# Reading a minibinder interface on indolepyruvate oxidoreductase subunit beta

The surface this binder covers on its bacterial target, indolepyruvate oxidoreductase subunit beta, is built largely from loops, with helices alongside. It offers a glycine-rich stretch of backbone, a group of hydrophobic side chains and several arginines. The binder is a helical miniprotein of 63 residues.

Target sequence: MQSETTSILICGTGGQGILLASEIISTAAMLSGMDVRKSEIHGMAQRGGSVVSQVRFGKTVHSPMIEEGAADLLVSMEKLEALRWSHFLSPAGRALVCDLEIAPPSVSTGQAQYPDVLGELSARGVSFRLIDGFGEARTLGNLRVVNTIMVGAASVGLDLPDASWRDAMRGLIPEKALEVNFKAFDRGRELAG

Starting binder sequence: QIDGEFSDEMILEIMLQKLKQKGKTNLTEEEAKKYLKEKFGVDVDDLDLTKEEIEEMFEEFRQ

At the outset, the binder's N-terminal loop lies along target Gly15 to Gly17 and Arg144, while its first helix rests on target Leu100, Ile102, Phe134 and Leu143. Each design mutates the template, meaning the best binder so far, and is compared with it. All structures and outcomes here are computed predictions, not measurements, and real binding may differ.

## 1. Ile14Val and Phe40Trp

With Ile14Val in the first helix and Phe40Trp in the loop after the second, the design is level with the template by the score. Valine, though smaller than isoleucine, still reaches target Leu100, Ile102 and Phe134. Phe40 only grazes target Arg138, whereas tryptophan packs against it and makes a backbone hydrogen bond to it. The added contact brings no net benefit, and neither mutation is kept.

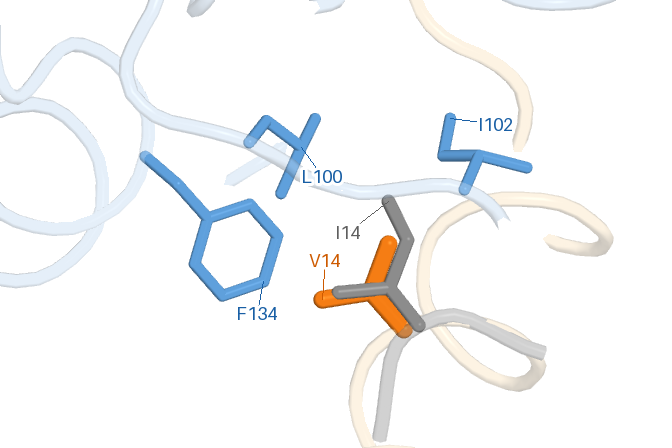
Ile14Val beside target Leu100, Ile102 and Phe134, with the old side chain in gray, the new one in orange and target residues in blue. Throughout, dashed lines are the polar contacts of just the one model drawn; the description keeps to bonds found in a majority of the models.

## 2. Phe6Leu and Met10Phe

Combining Phe6Leu in the N-terminal loop with Met10Phe in the first helix gives a design that is inferior by the score. In the template, Phe6 packs against target Gln16, Arg144 and Val146, and Met10 against target Ile102. The mutant cannot be placed reliably, so its contacts are unknown. Either a shorter side chain at 6 or a rigid ring at 10 could spoil the fit.

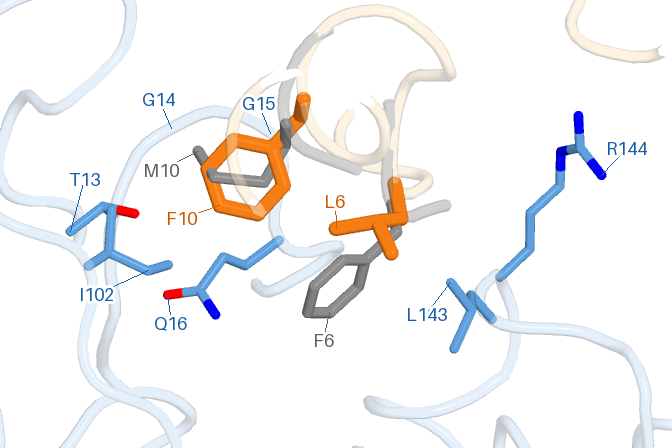
Phe6Leu and Met10Phe near target Gly15, Gln16, Ile102 and Arg144.

## 3. Phe6His and Asp8Pro

Phe6His, paired with Asp8Pro at the start of the first helix, is inferior by the score. Again, no dependable binding geometry emerges. Histidine puts a polar ring where phenylalanine meets target Val146, and proline removes the salt bridge from Asp8 to target Arg144 while constraining the backbone. Either could be responsible.

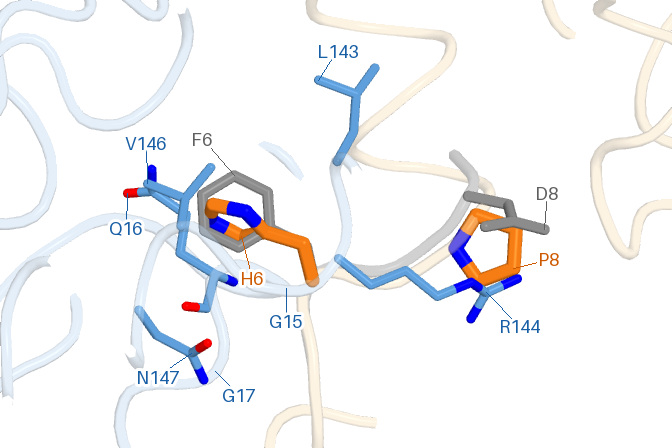
Phe6His and Asp8Pro near target Gln16, Arg144 and Val146.

## 4. Glu5Met and Glu13Leu

The design carrying Glu5Met in the N-terminal loop and Glu13Leu in the first helix is superior by the score. Met5 packs on target Arg144, as the glutamate does. Glu13 has no lasting partner, but leucine lies against target Arg47. An arginine has a hydrocarbon stem beneath its charged tip, which may explain why nonpolar neighbors suit it.

Binder Phe6 also gains a backbone-to-backbone hydrogen bond with target Arg144. Binder Ser7 and Gln17 add hydrogen bonds to the backbone of target Gly15 and Glu101, respectively, although Gln17 stops packing on target Ile102 and Ala103. The mutations share the credit, and both enter the template.

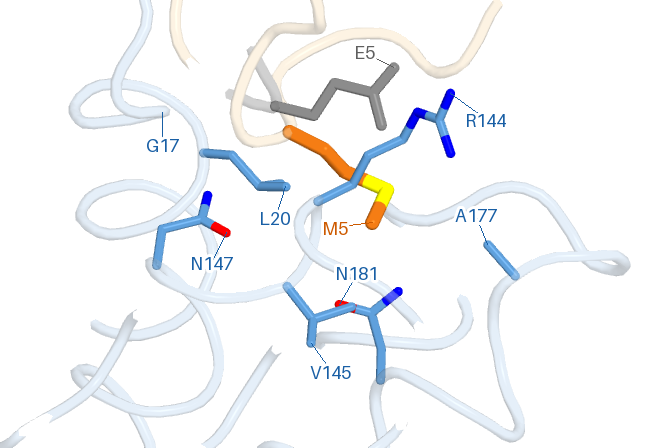
Glu5Met among target Leu20, Arg144, Asn147 and Ala177.

## 5. Met5Asp and Gln17Met

Met5Asp with Gln17Met, the latter in the first helix, is inferior by the score. The model finds no trustworthy placement for this binder. Aspartate may be too short to pack along target Arg144 as glutamate and methionine do. Methionine at 17, meanwhile, cannot reproduce glutamine's hydrogen bonds to the backbone of target Glu101 and Ala103.

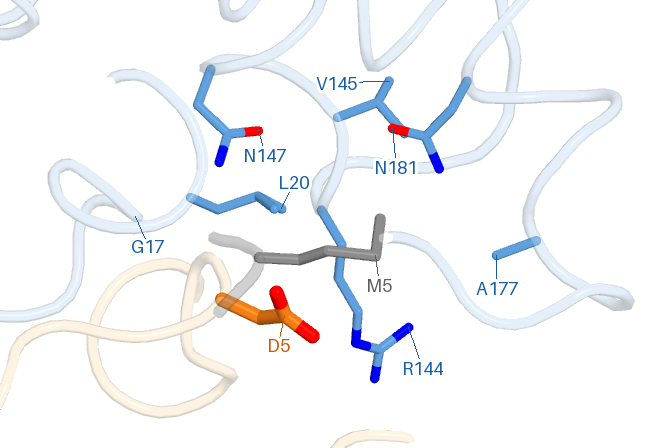
Met5Asp near target Gly17, Leu20, Arg144 and Asn147.

## 6. Met5Tyr and Met57Arg

Introducing Met5Tyr together with Met57Arg in the third helix makes the design inferior by the score. Tyr5 leaves target Arg144 to pack on target Leu20 and Pro174 and hydrogen-bond to the backbone of target Leu172. Binder Phe6 loses its backbone pairing with Arg144, suggesting that the ring pulls the loop out of position. Arg57 also puts a positive charge near target Arg47, which methionine merely brushes, so repulsion may contribute.

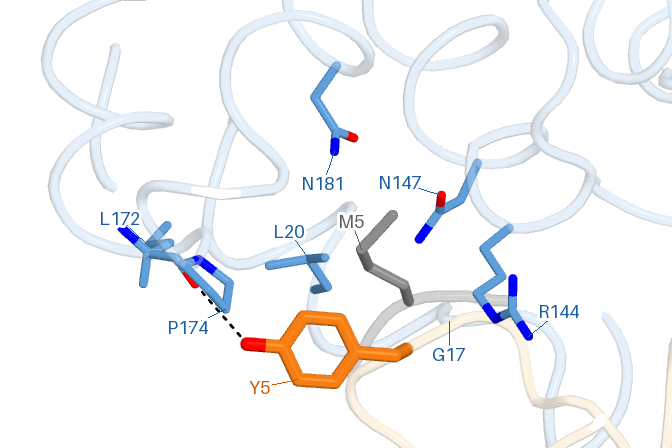
Met5Tyr with target Leu20, Arg144, Leu172 and Pro174.

## 7. Glu9Ser and Phe58Ile

Glu9Ser in the first helix and Phe58Ile in the third leave the score essentially unchanged. Serine gives up the packing and salt bridge that Glu9 makes with target Arg47, and binder Met15 loses touch with target Phe134. Neither residue at 58 has a steady target contact. The salt bridge appears dispensable, perhaps because water competes well for charges at a protein surface. The template stays as it is.

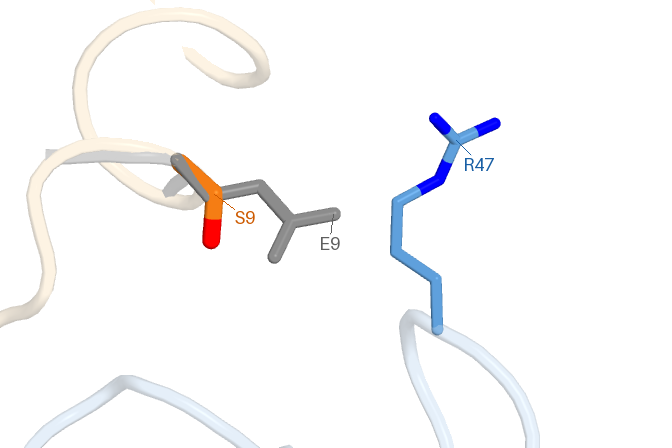
Glu9Ser beside target Arg47.

## 8. Leu13Phe and Glu60Asp

With Leu13Phe and the third-helix mutation Glu60Asp, the design is comparable to the template by the score. Phe13 keeps leucine's contact with target Arg47 and extends to target Ile102. The shorter Asp60 hardly reaches Arg47, losing the salt bridge that glutamate makes. Nearer the N-terminus, binder Asp3 gains packing on target Pro174, while binder Ser7 and Met10 lose contacts with target Gly15 and Gln16. Gains and losses may cancel, and neither mutation is retained.

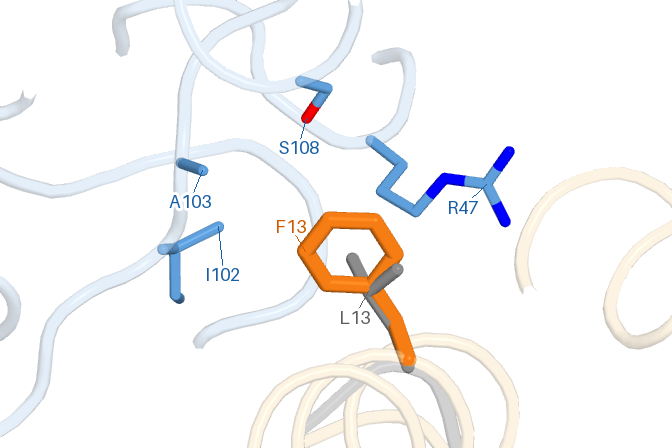
Leu13Phe near target Arg47, Ile102 and Ala103.

## 9. Phe6Met and Ile14Thr

Phe6Met plus Ile14Thr is about equal to the template by the score. Met6 preserves the packing on target Arg144 and Val146 and the backbone pairing with Arg144, while trading target Gln16 and Leu100 for Phe134. Thr14 holds on to target Leu100 and Phe134 but lets go of Ile102. Among other shifts, binder Gln21 takes over from Gln17 in hydrogen-bonding to target Glu101. Both positions seem to tolerate these uncharged replacements, but the template is unchanged.

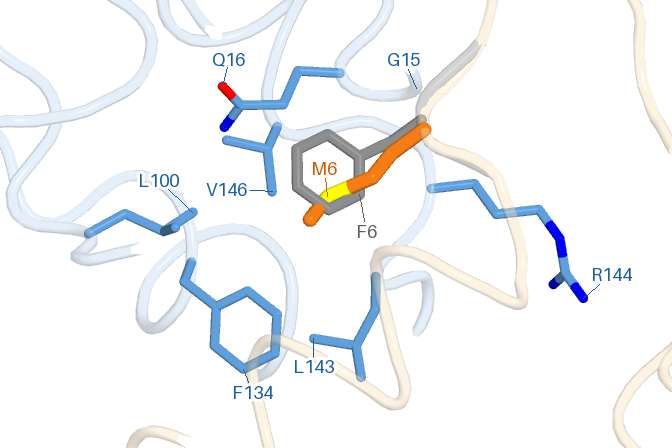
Phe6Met among target Gln16, Leu100, Phe134, Arg144 and Val146.

## 10. Ile2Asn and Gly41Pro

Ile2Asn near the N-terminus and Gly41Pro in the loop after the second helix yield a design that is far superior by the score. Asn2 gives up isoleucine's faint contact with target Pro174. Gly41 has no stable contact, whereas proline packs against target Arg138, Gly141 and Leu143. Binder Phe40 now reaches target Phe134, Leu13 reaches target Ile102 and Asp3 reaches target Pro174, although binder Met10, Met15 and Gln17 shed some contacts.

Proline supplies a nonpolar ring and restricts a flexible backbone, so it plausibly both extends the interface and steadies the loop. That makes it the likelier contributor, though it is not tested alone. Both mutations pass into the template.

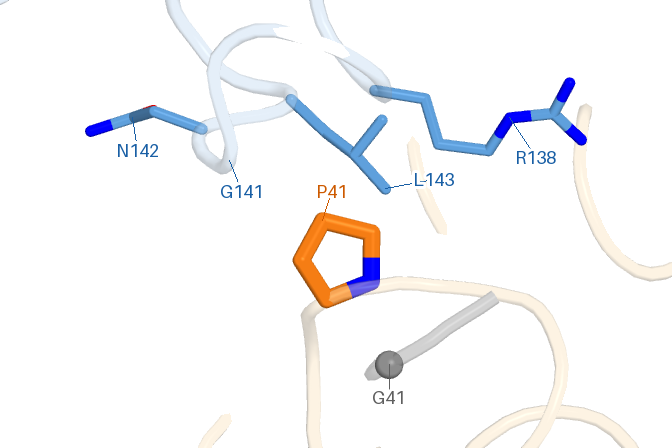
Gly41Pro against target Arg138, Gly141 and Leu143, with the old binder laid onto the new pose.

## 11. Lys39Glu and Phe40Tyr

The neighboring mutations Lys39Glu, at the end of the second helix, and Phe40Tyr make the design superior by the score. Lys39 carries the same charge as target Arg138 and scarcely touches it. Glutamate forms both a salt bridge and a backbone hydrogen bond with that arginine. Tyr40 keeps phenylalanine's packing on target Phe134, Arg138 and Leu143.

Binder Phe6 and Met15 also pick up target Asn147 and Leu143, respectively, while Ser7 loses a hydrogen bond to target Gly15. Charge reversal is the most natural explanation, though tyrosine may help. The pair joins the template.

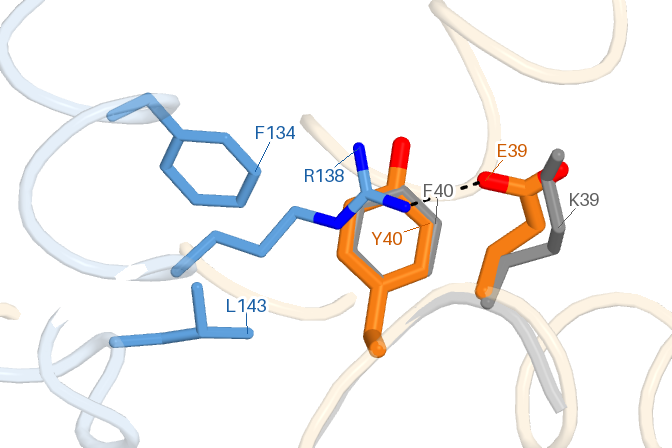
Lys39Glu and Phe40Tyr beside target Phe134, Arg138 and Leu143.

## 12. Phe6Met and Met57Gln

On this template, Phe6Met with Met57Gln makes no appreciable difference to the score. Met6 maintains the backbone hydrogen bonds to target Arg144 and the packing on target Gln16, Arg144 and Val146, exchanging Leu100 and Asn147 for Phe134. Its flexible, nonpolar chain apparently stands in for the ring. Gln57 drops methionine's marginal contact with target Arg47. Neither mutation is carried forward.

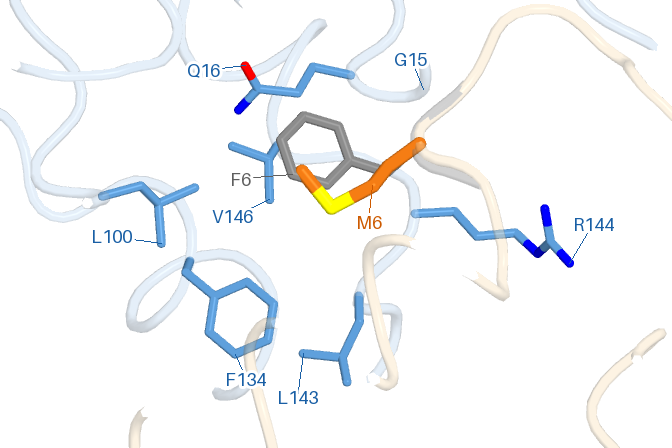
Phe6Met with target Gln16, Phe134, Arg144 and Val146.

## 13. Phe6Met and Gln21Lys

Pairing Phe6Met with Gln21Lys in the first helix produces a design on a par with the template by the score. Met6 again holds target Gln16, Arg144 and Val146, without phenylalanine's reach to Leu100 and Asn147. Lys21 makes a salt bridge with target Glu101, where glutamine has no regular partner, and binder Gln17 regains its hydrogen bond to the backbone of target Ala103. These additions give no overall advantage, so the template stands.

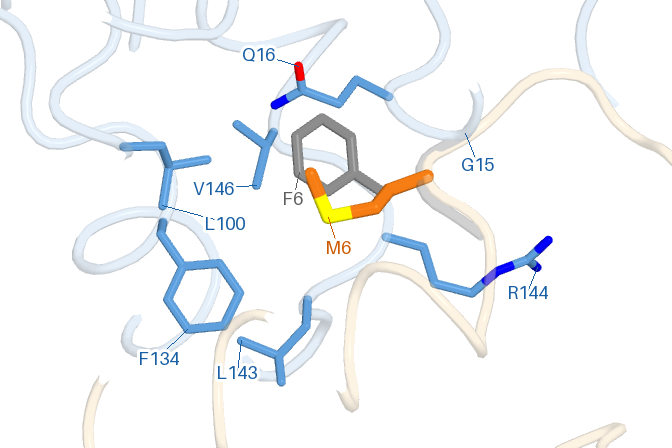
Phe6Met near target Gln16, Leu100, Arg144 and Val146.

## 14. Thr28Ser and Met57Gln

Thr28Ser, in the loop after the first helix, and Met57Gln together leave the design level by the score. Neither residue at 28 engages the target consistently. Gln57 packs on target Arg47 here, though not in design 12, so that contact looks incidental. Binder Ser7 regains a hydrogen bond to target Gly15, and Phe6 loses target Asn147. Neither mutation is adopted.

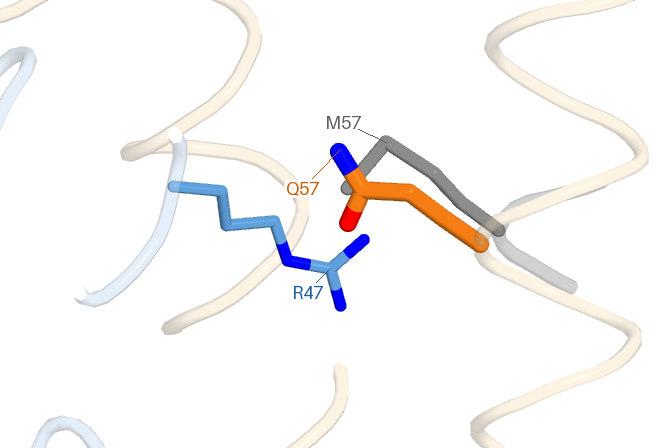
Met57Gln beside target Arg47.

## 15. Phe6Tyr and Met10Gln

The design with Phe6Tyr and Met10Gln is far inferior by the score. Tyr6 keeps most of phenylalanine's contacts and adds a hydrogen bond to target Gln16, but loses target Leu100. Gln10 abandons methionine's packing on target Gln16 and Ile102, hydrogen-bonding instead to target Thr13 and the backbone of target Gly14. Polar groups must shed water to enter an interface, and these new bonds probably fail to repay that cost and the lost hydrophobic packing.

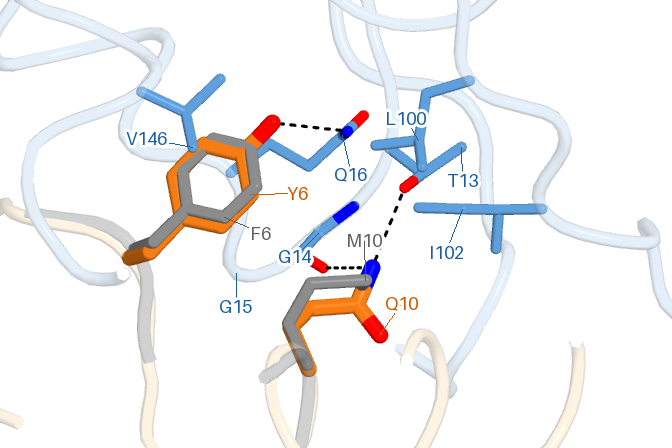
Phe6Tyr and Met10Gln among target Thr13, Gly14, Gln16, Leu100 and Ile102.

## 16. Asp3Pro and Met5Ile

Asp3Pro and Met5Ile, both in the N-terminal loop, are together far inferior by the score. Pro3 loses aspartate's salt bridge with target Arg144 and its packing on target Pro174. Whereas Met5 packs on target Arg144 and Ala177, Ile5 only skims target Gly15, Gly17 and Leu20. Binder Phe6 and Met15 lose contacts too. Both replacements restrict the backbone, and the loop may no longer be able to settle around Arg144.

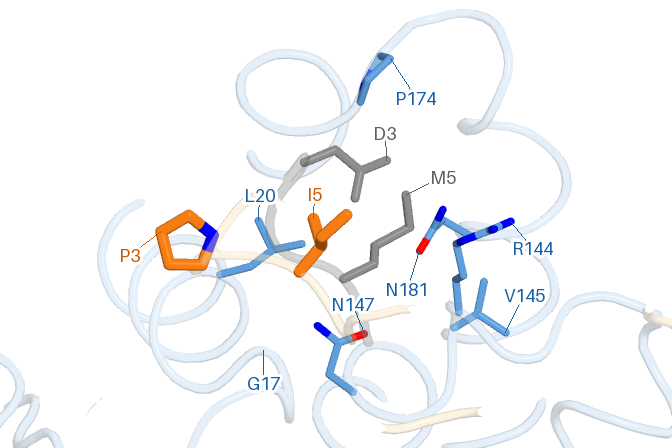
Asp3Pro and Met5Ile near target Gly17, Leu20, Arg144 and Pro174.

## 17. Ile14Lys and Pro41Lys

With Ile14Lys and Pro41Lys, the design is markedly inferior by the score. Lys14 still touches target Leu100 and Phe134 but loses Ile102. Threonine loses that same contact harmlessly in design 9, so any penalty here more likely comes from placing a charge among hydrophobic residues. Lys41 forfeits all of proline's packing on target Arg138, Gly141 and Leu143, which could itself explain the drop. Binder Gly4 and Phe6 also disengage from target Asn147.

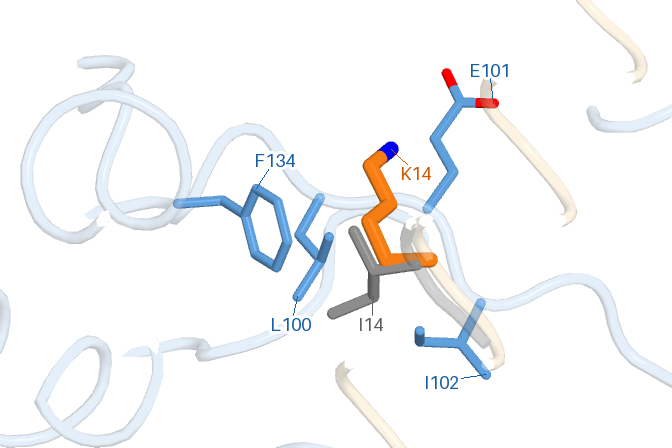
Ile14Lys near target Leu100, Glu101, Ile102 and Phe134.

## 18. Glu9Tyr and Ile11Tyr

Glu9Tyr and Ile11Tyr, both in the first helix, give a design that is far inferior by the score. No credible bound arrangement is predicted. In the template, Glu9 forms a salt bridge with target Arg47, and Ile11 packs on target Leu143 and Arg144. Because serine is tolerated at 9 in design 7, losing the salt bridge is unlikely to be the whole cause. Crowding by a bulky ring, perhaps at 11, is more plausible.

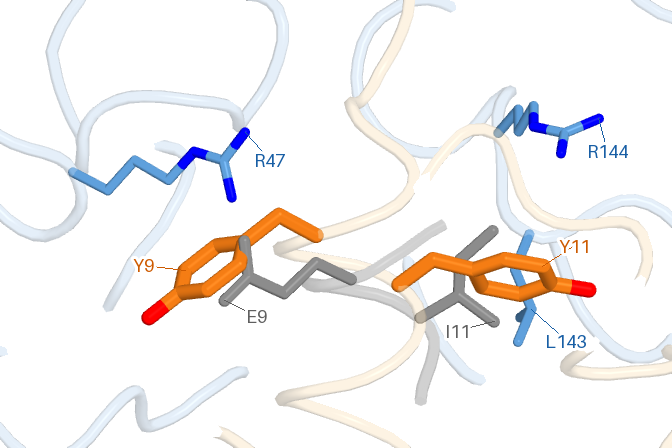
Glu9Tyr and Ile11Tyr near target Arg47, Leu143 and Arg144.

## The resulting binder

Design 11 is the best overall. It carries Ile2Asn, Glu5Met, Glu13Leu, Lys39Glu, Phe40Tyr and Gly41Pro, is far superior to the starting binder by the score, and has a confidently predicted interface.

Final binder sequence: QNDGMFSDEMILLIMLQKLKQKGKTNLTEEEAKKYLKEEYPVDVDDLDLTKEEIEEMFEEFRQ

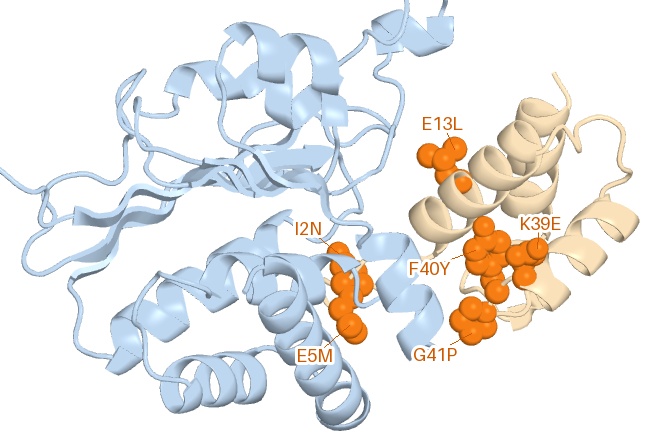
The whole final complex, with the target in pale blue, the binder in pale orange and side chains that differ from the start as orange spheres.

## What this target wants from a binder

Because the mutations come in pairs, preferences at single positions remain inferences. The predictions favor an N-terminal loop fitted around target Arg144, with backbone hydrogen bonds from binder positions 4, 6 and 7 to target Asn147, Arg144 and Gly15. That loop does best with a long, unbranched methionine at 5 and phenylalanine or methionine at 6, flanked by aspartates at 3 and 8 that pair with Arg144.

Along the first helix, they favor nonpolar side chains at binder positions 10, 11, 13, 14 and 15, covering target Leu100, Ile102, Phe134, Leu143 and the side of Arg47. Position 14 also accepts valine or threonine, and Gln17 supplies a hydrogen bond to the target backbone. Around target Arg138, the preferred arrangement is glutamate at binder position 39, an aromatic ring at 40 and proline at 41. The salt bridges to target Arg47 and Glu101 appear to matter less.

The predictions argue against proline at binder positions 3 or 8, short, branched or aromatic residues at 5, polar groups at 6 and 10, bulky rings at 10 or 11, charge at 14, and positive side chains facing the target's arginines.